# Nanobody mutations against a Pseudomonadota sulfotransferase domain-containing protein

Target sequence: MKIDSVKIFGERHTGTNALNLFLRENFELKFKYYEFLGWKHRLAPEKVEWMKHDTNNVLFIFLFRNPYTWLNSMYKEPYYHHYLKINDRSFEEFIKFSIEDYENSICLWNLKNDSYLRMSKEVKYSLNIRIEDFRLDQSKIHALIAEIMGIESAEFIAFTNYVNGRGIEITKDIDKSLTIPELTNSEINYINSFLSRSIMKEIGYDFL

Starting nanobody, numbered sequentially: EVQLVESGGGLVQAGGSLRLSCVASGITIRGGLLAWYRQPPGNERDWVATIFGSSTYYADSVKGRFTVSRDNAKNTLYLQMNSLEPEDTATYYCWDDDGDIWGQGTLVTVSS

Backbone model:
């Protein structure tokens, strides 16, 4: 078996914690964290950086989330950006607010996910997962990973205990949070004016 | 303001024990993924241990000697280090995965 370790990349609110727990229940893998190519929510490293590391036995998994549900999730749980007073703003104000040196959260979504898509095509072993597909059909994702690892017969253990980045269980709310929220025409027009059409198409998300 | 502050480092004889603390402020660490890293003199940061929920994970070099734990009431992460070896000499950092937040480190020196 050539693959013995995993590195997960994905933006905040894409289910990286749930995937981590799922993998631990289903596979014998060494988990790579900050010490291997930095933070899981960073822009994916460029080839000149990641080629300095031994990646030959690493499965890279990249997590994606529908941008409309992702924006709503970031608005409701802005992590450490509460000190920037994001919570004092309406959703329409939030999507226009600059964040982490990005013009807005939509630009952040575009650039993070573009970096993940680029790296996924360059590394030896990779798998792209949408959180929506992970929620709906974990056995298919399990089978894909087992195939990549060369495991002929692997027991599938479903994962149902979703947690947010602070370790708080959100299992009962996950289906609601993955449902596209009611948005005004003004909000949709703004979001769509920034969303990358090529990134949306490549990941397989539809515009509203 | 979000901070992680390590303490408990110092000079210890080989075979000895130390307990490191990492006090969090501005965030709750309950149930989240947190880790200890160490940077030996003149070297890069190495992963030591991770806690995520109630589960703990360890680098092979410290397995059986080190124990990571969390006290939610004190919002504090701990690293219990037993059977210390000179190779454990390093600056130890705590790290919060959720925010990519580092403490400033606490120095551990293990003398032979």
């Amino acid at each position: 078996m050539k693959i013995d370790s995993v590195k997960i990349f994905g933006e905040r609110h894409t289910g990286t914690n749930a995937l981590n727990l799922f993998l631990r229940e289903n596979f014998e893998l060494k988990f790579k964290y900050y010490e291997f190519l930095g933070w899981k929510h960073r822009l994916a490293p460029e080839k000149v950086e990641w080629m300095k590391h031994d990646t030959n036995n690493v499965l890279f998994i990249f997590l994606f989330r529908n941008p409309y549900t992702w924006l709503n999730s970031m608005y409701k749980e802005p992590y450490y950006h509460h000190y920037l007073k994001i919570n004092d703003r309406s959703f329409e104000e939030f999507i226009k607010f600059s964040i982490e040196d990005y013009e807005n959260s939509i630009c952040l979504w575009n650039l993070k996910n573009d970096s993940y898509l680029r790296m996924s095509k360059e590394v030896k072993y990779s798998l792209n997962i949408r959180i929506e597909d992970f929620r709906l059909d974990q056995s298919k994702i399990h089978a894909l990973i087992a195939e990549i690892m060369g495991i002929e017969s692997a027991e599938f253990i479903a994962f149902t205990n979703y947690v947010n980045g602070r370790g708080i269980e959100i299992t009962k709310d996950i289906d609601k949070s993955l449902t596209i929220p009611e948005l005004t025409n003004s909000e949709i027009n703004y979001i769509n004016s920034f969303l990358s059409r090529s990134i949306m198409k490549e990941i397989g998300y539809d515009f509203l | 303001e979000v901070q992680l502050v390590e303490s408990g480092g110092g000079l210890v004889q080989a075979g000895g024990s130390l307990r490191l603390s990492c006090v969090a402020s501005g965030i709750t660490i309950r149930g989240g993924l947190l880790a200890w890293y160490r940077q030996p003199p003149g070297n890069e940061r190495d992963w030591v241990a991770t806690i995520f929920g109630s589960s703990t994970y360890y680098a092979d070099s410290v397995k059986g000697r080190f124990t990571v734990s969390r006290d939610n009431a004190k919002n504090t992460l701990y690293l219990q280090m037993n059977s210390l070896e000179p190779e454990d000499t390093a600056t130890y950092y705590c790290w919060d995965d959720d925010g990519d937040i580092w403490g400033q480190g606490t120095l551990v020196t293990v003398s032979s």

All structures and binding outcomes here were computed, and none was measured in an assay.

## Step 1: Asp96Phe

With Asp96Phe introduced into CDR3, the binder's predicted affinity for the target fell. Asp96 had hydrogen-bonded to target Tyr80, whereas phenylalanine only grazed target Tyr34 and the binder adopted a different pose. The ring could not replace the carboxylate's hydrogen bond, which may have helped position the loop. The starting design remained the reference, the best so far.

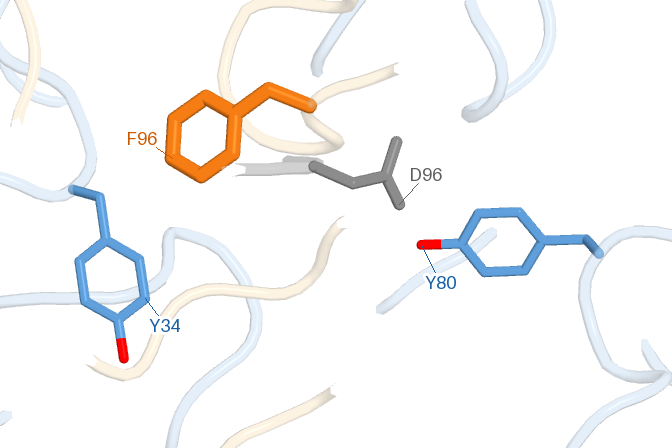
Asp96Phe is shown with the old side chain in gray, the new one in orange, and target Tyr34 and Tyr80 in blue. The close-ups each come from a single predicted structure, whose polar contacts are dashed; the description keeps to bonds found in a majority of the models.

## Step 2: Gly31Gln

In the Gly31Gln variant, predicted recognition of the target was far poorer than in the reference. This CDR1 glycine had lightly touched target Arg166 and Gly167, and glutamine left no reliable pose. The position may have lacked room for a side chain or needed glycine's backbone flexibility.

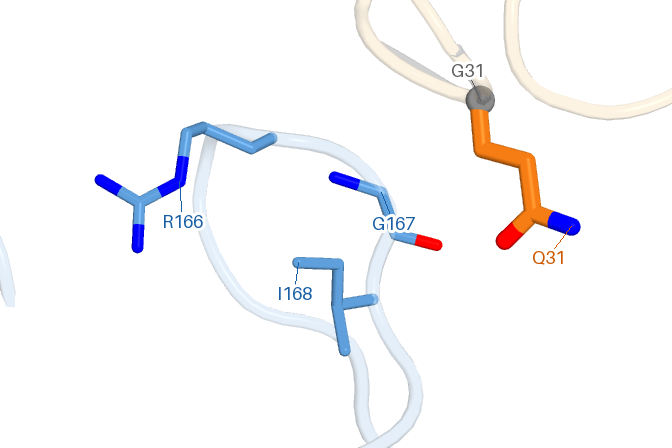
Gly31Gln is laid onto the reference pose beside target Arg166, Gly167 and Ile168.

## Step 3: Gly32Val

Gly32Val, also in CDR1, strongly disfavored predicted binding. Gly32 had skimmed the target loop formed by Gly165, Arg166 and Gly167. The variant could not be placed with confidence, plausibly because a branched side chain crowded that close approach.

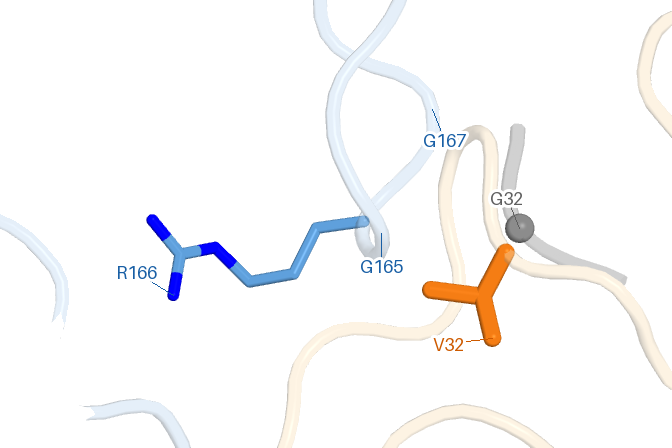
Gly32Val is laid onto the reference pose beside target Gly165, Arg166 and Gly167.

## Step 4: Asp97Ile

With Asp97Ile in CDR3, predicted affinity dropped sharply. Asp97 had packed against target Lys40 and formed a salt bridge with it, while making a backbone hydrogen bond to target Trp39. Isoleucine offered no charge to pair with the lysine, a likely reason that no dependable pose emerged.

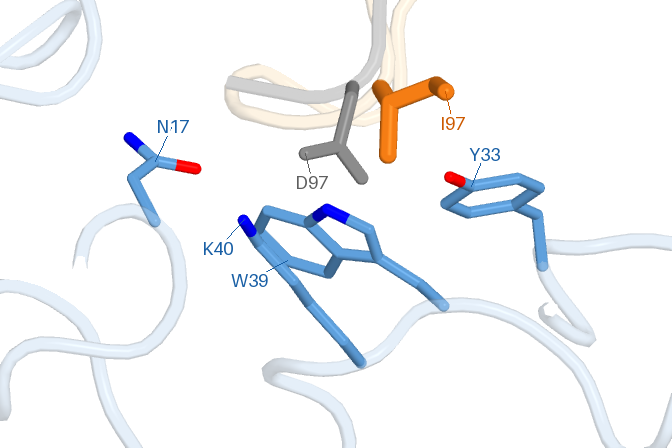
Asp97Ile is laid onto the reference pose among target Asn17, Tyr33, Trp39 and Lys40.

## Step 5: Asp97Gly

The Asp97Gly variant was predicted to recognize the target far less well than the reference, and its pose was also uncertain. Glycine added no bulk, so crowding alone could not explain both replacements. Their shared loss of the carboxylate pointed to the salt bridge with target Lys40 as an anchor.

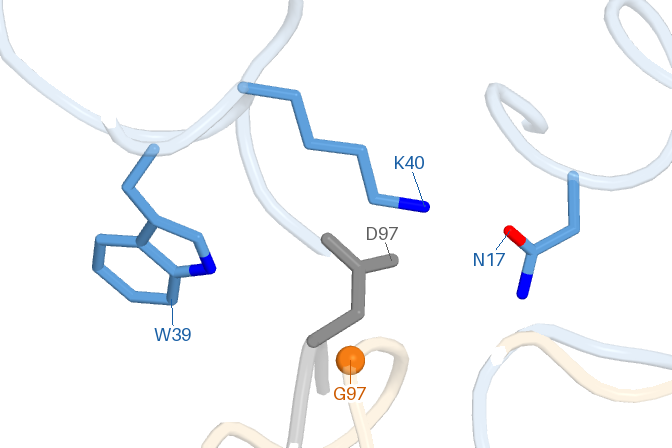
Asp97Gly is shown with target Asn17, Trp39 and Lys40.

## Step 6: Gly32Asp

Gly32Asp weighed heavily against binding in the prediction. An acid might have complemented nearby target Arg166, but glycine's light contacts gave way to an unresolved pose. As with valine, the likelier issue was the presence of a side chain.

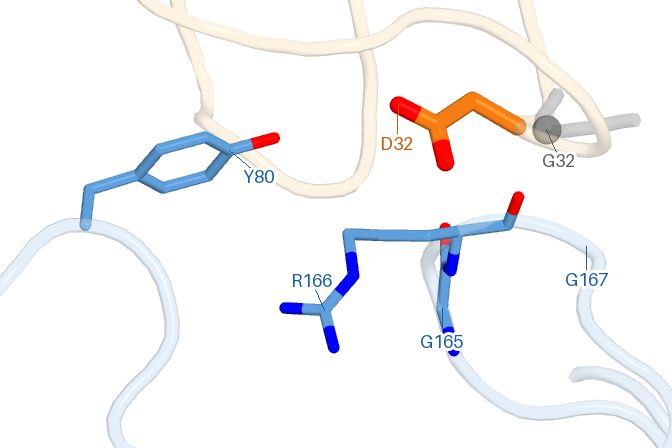
Gly32Asp is laid onto the reference pose near target Tyr80, Gly165, Arg166 and Gly167.

## Step 7: Asp100Tyr

With Asp100Tyr in CDR3, the expected affinity declined. Asp100 had rested against target Tyr34 and Trp39. Although aromatic neighbors can suit a tyrosine, the variant had no trustworthy pose, suggesting that the space was too small for another ring.

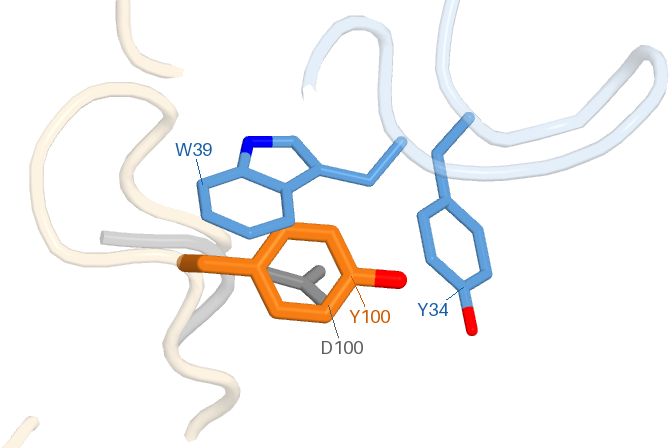
Asp100Tyr is laid onto the reference pose beside target Tyr34 and Trp39.

## Step 8: Asp98Glu

In the Asp98Glu variant, predicted recognition was about equal to that of the reference. The longer CDR3 side chain still packed against target Tyr79 and Gly165 and added a hydrogen bond to Tyr79. However, binder Gly99 lost its backbone hydrogen bond to target Tyr80, perhaps offsetting the gain. The mutation was not retained.

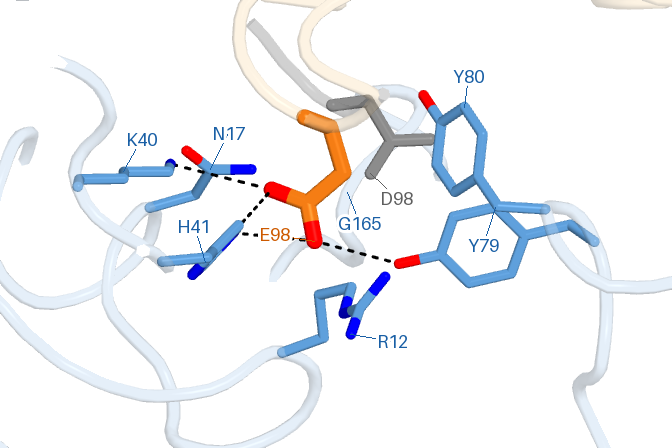
Asp98Glu is shown with surrounding target residues including Tyr79, Tyr80 and Gly165.

## Step 9: Asp97Glu

Asp97Glu disfavored predicted binding, though less severely than isoleucine or glycine had. Glutamate kept the salt bridge with target Lys40 and hydrogen-bonded to Trp39, His41 and, through a backbone contact, Lys40. But the pose shifted, and binder Trp47, Phe52 and Gly99 lost contact with target Glu35, Asn20 and Tyr80, respectively. The extra methylene apparently preserved the charge pair at the expense of the wider fit.

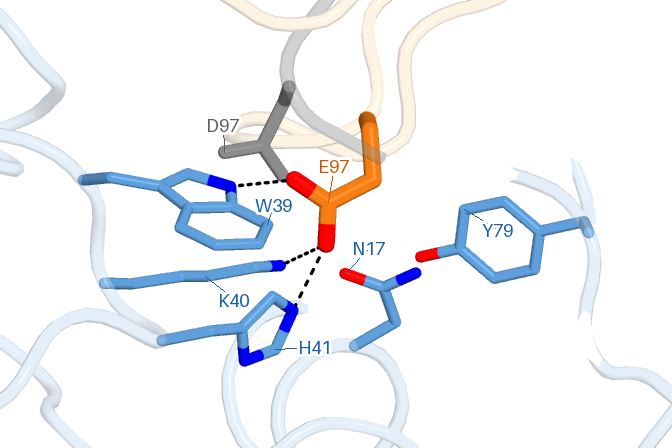
Asp97Glu is shown with target residues including Trp39, Lys40 and His41.

## Step 10: Ile27Tyr

With Ile27Tyr in CDR1, modelled affinity fell. Isoleucine had packed against target Tyr80, while the new tyrosine made no lasting target contact and the binder sat differently. A compact aliphatic group seemed to fit against Tyr80 better than a larger, more polar ring.

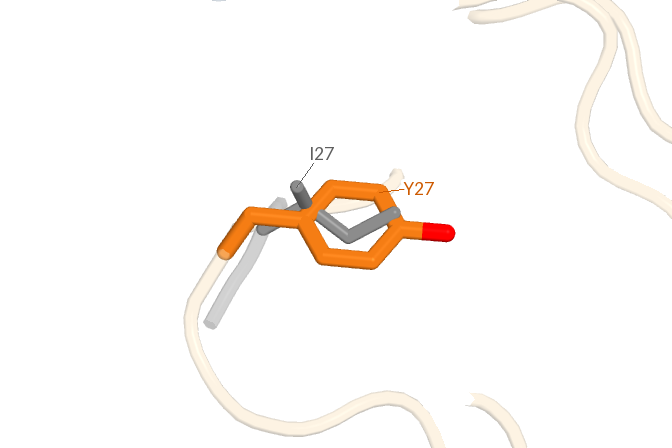
Ile27Tyr is shown with the earlier binder laid onto the new pose and no target residue close enough to draw.

## Step 11: Phe52Tyr

The Phe52Tyr variant showed poorer predicted recognition than the reference. Phe52, in CDR2, had lain against helical target residues Asn17, Asn20 and Leu21, and tyrosine retained only Leu21. Binder Gly99 and Ile101 also lost their contacts with target Tyr80. The added hydroxyl probably made the side chain too long or too polar for this patch.

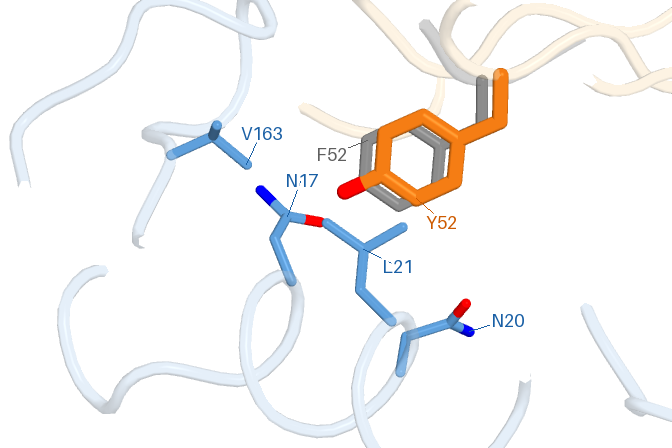
Phe52Tyr is shown with target Asn17, Asn20, Leu21 and Val163.

## Step 12: Gly32His

Gly32His was strongly unfavorable to computed binding, and no convincing pose replaced glycine's close approach to target Gly165, Arg166 and Gly167. Hydrophobic, acidic and aromatic replacements had now fared alike, implying a need for glycine's small size or backbone freedom.

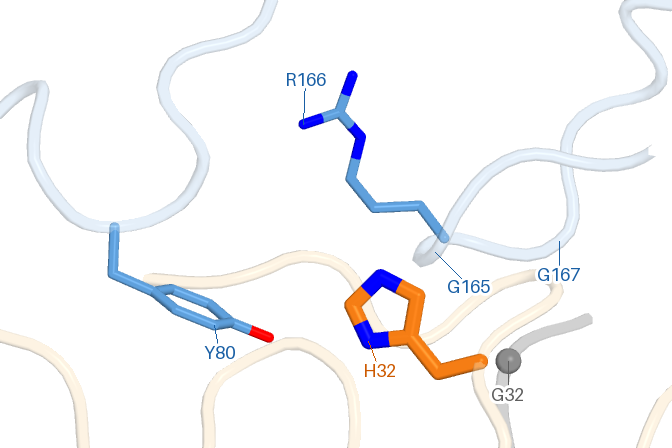
Gly32His is laid onto the reference pose near target Tyr80, Gly165, Arg166 and Gly167.

## Step 13: Asp100Gly

With Asp100Gly introduced, predicted affinity rose, and this variant became the reference. Glycine gave up the packing against target Tyr34 and only brushed Trp39. Meanwhile, binder Asp98 left target Tyr79 and Gly165 for a hydrogen bond to Asn17 and a salt bridge with Lys40. Removing the side chain may have let CDR3 settle into these polar contacts. Together with the tyrosine result, this suggested that position 100 benefited from less bulk.

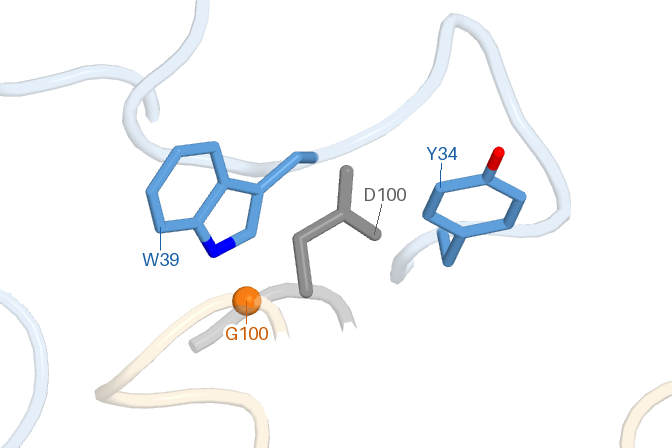
Asp100Gly is shown with target Tyr34 and Trp39.

## Step 14: Ser55Glu

In the Ser55Glu variant, predicted recognition roughly matched that of the new reference. Neither serine nor glutamate at this CDR2 position made a persistent target contact, so the added charge apparently had no steady partner. Serine was kept.

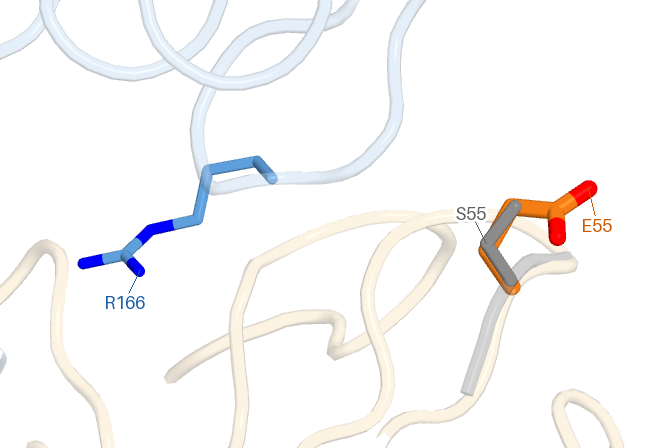
Ser55Glu is shown with target Arg166.

## Step 15: Trp95Met

Trp95Met in CDR3 worked against predicted binding. In the reference, tryptophan had packed against target Tyr34 and Trp39, but methionine reached only Tyr34, and binder Ile27 lost target Tyr80. New contacts from binder Glu1 and Val2 to target His81, and from binder Trp47 to target Tyr33, did not compensate. The broad indole seemed better suited to spanning the aromatic pair than a narrow, flexible chain.

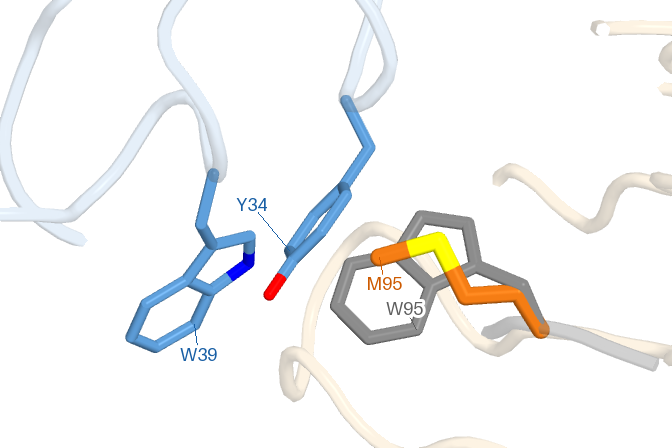
Trp95Met is shown with target Tyr34 and Trp39.

## Step 16: Phe52Leu

With Phe52Leu introduced, predicted affinity rose substantially, and the mutation joined Asp100Gly in the reference. Leucine kept phenylalanine's packing against target Asn17, Asn20 and Leu21, and binder Thr50 came into contact with target Tyr33. That modest change did not fully explain so large a gain. A smaller hydrophobic group may have seated better on the helix, consistent with the earlier loss for the larger tyrosine.

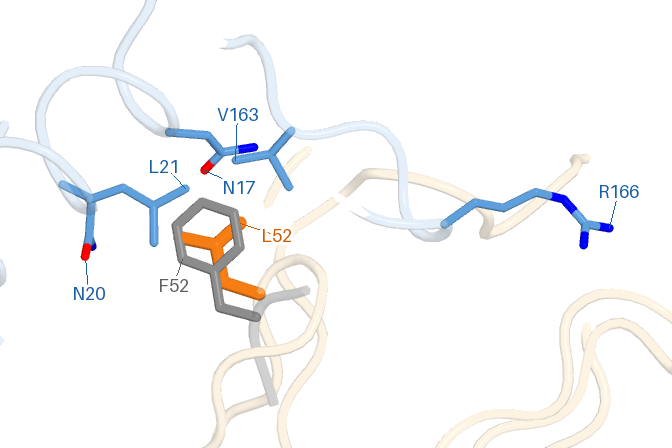
Phe52Leu is shown with target residues including Asn17, Asn20 and Leu21.

## Step 17: Leu33Phe

In the Leu33Phe variant, predicted recognition improved over the reference, and the mutation was retained. This CDR1 leucine had packed against target Tyr33, and phenylalanine kept that contact while extending to target Asn17. Binder Thr50 lost its contact with Tyr33, but the larger ring presumably filled the space between helix and loop more completely.

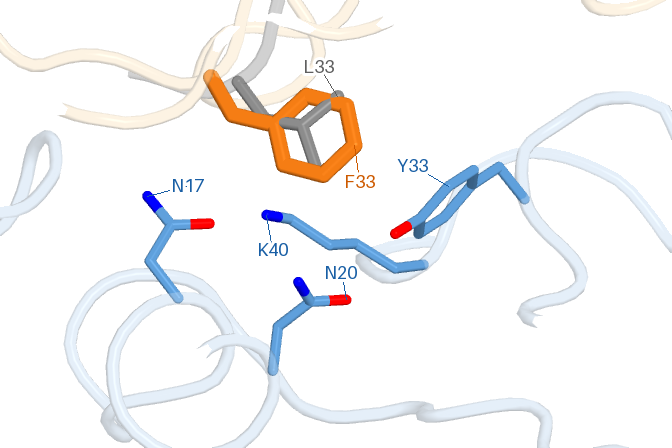
Leu33Phe is shown with target Asn17, Asn20, Tyr33 and Lys40.

## The complex

The best design overall carried Leu33Phe, Phe52Leu and Asp100Gly. It was predicted to bind far better than the starting nanobody, with a confidently modelled interface.

Its sequence was: EVQLVESGGGLVQAGGSLRLSCVASGITIRGGFLAWYRQPPGNERDWVATILGSSTYYADSVKGRFTVSRDNAKNTLYLQMNSLEPEDTATYYCWDDDGGIWGQGTLVTVSS

This model also showed salt bridges from binder Arg30 to target Glu169 and from binder Asp96 to target Arg166. Neither could be credited to a particular mutation.

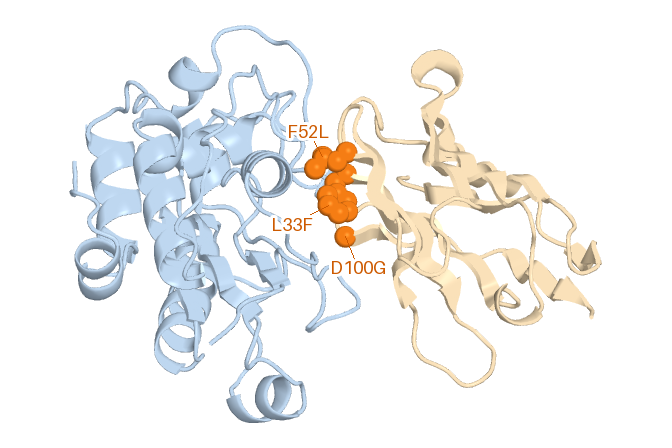
The whole final complex is shown with the target in pale blue, the binder in pale orange and the mutated side chains as orange spheres.

## What the target wants from a binder

The predictions favored acidic CDR3 residues facing the target's polar groups. Asp97 paired with target Lys40, where both charge and short reach appeared to matter. Asp98 engaged target Lys40 and Asn17, and Asp96 engaged target Tyr80 and Arg166.

Around them, the predictions favored closely sized hydrophobic side chains: Leu52 on target Asn17, Asn20 and Leu21, Phe33 against target Asn17 and Tyr33, Trp95 across target Tyr34 and Trp39, and Ile27 over tyrosine, although its contact with target Tyr80 was not seen in the final model. Binder Val2 and Ile101 packed on target Tyr80, framework Tyr37, Trp47 and Trp102 covered target Tyr33 to Glu35, and Tyr57 lay against target Arg24, but none of these was varied.

Glycine was preferred at binder positions 31, 32 and 100, while glutamate at 55 or 98 made little difference where it was tried. The predictions argued against adding side chains beside the target's Gly165 to Gly167 loop, removing or lengthening the acid at 97, shrinking Trp95, or placing phenylalanine at 96 or tyrosine at 27, 52 or 100.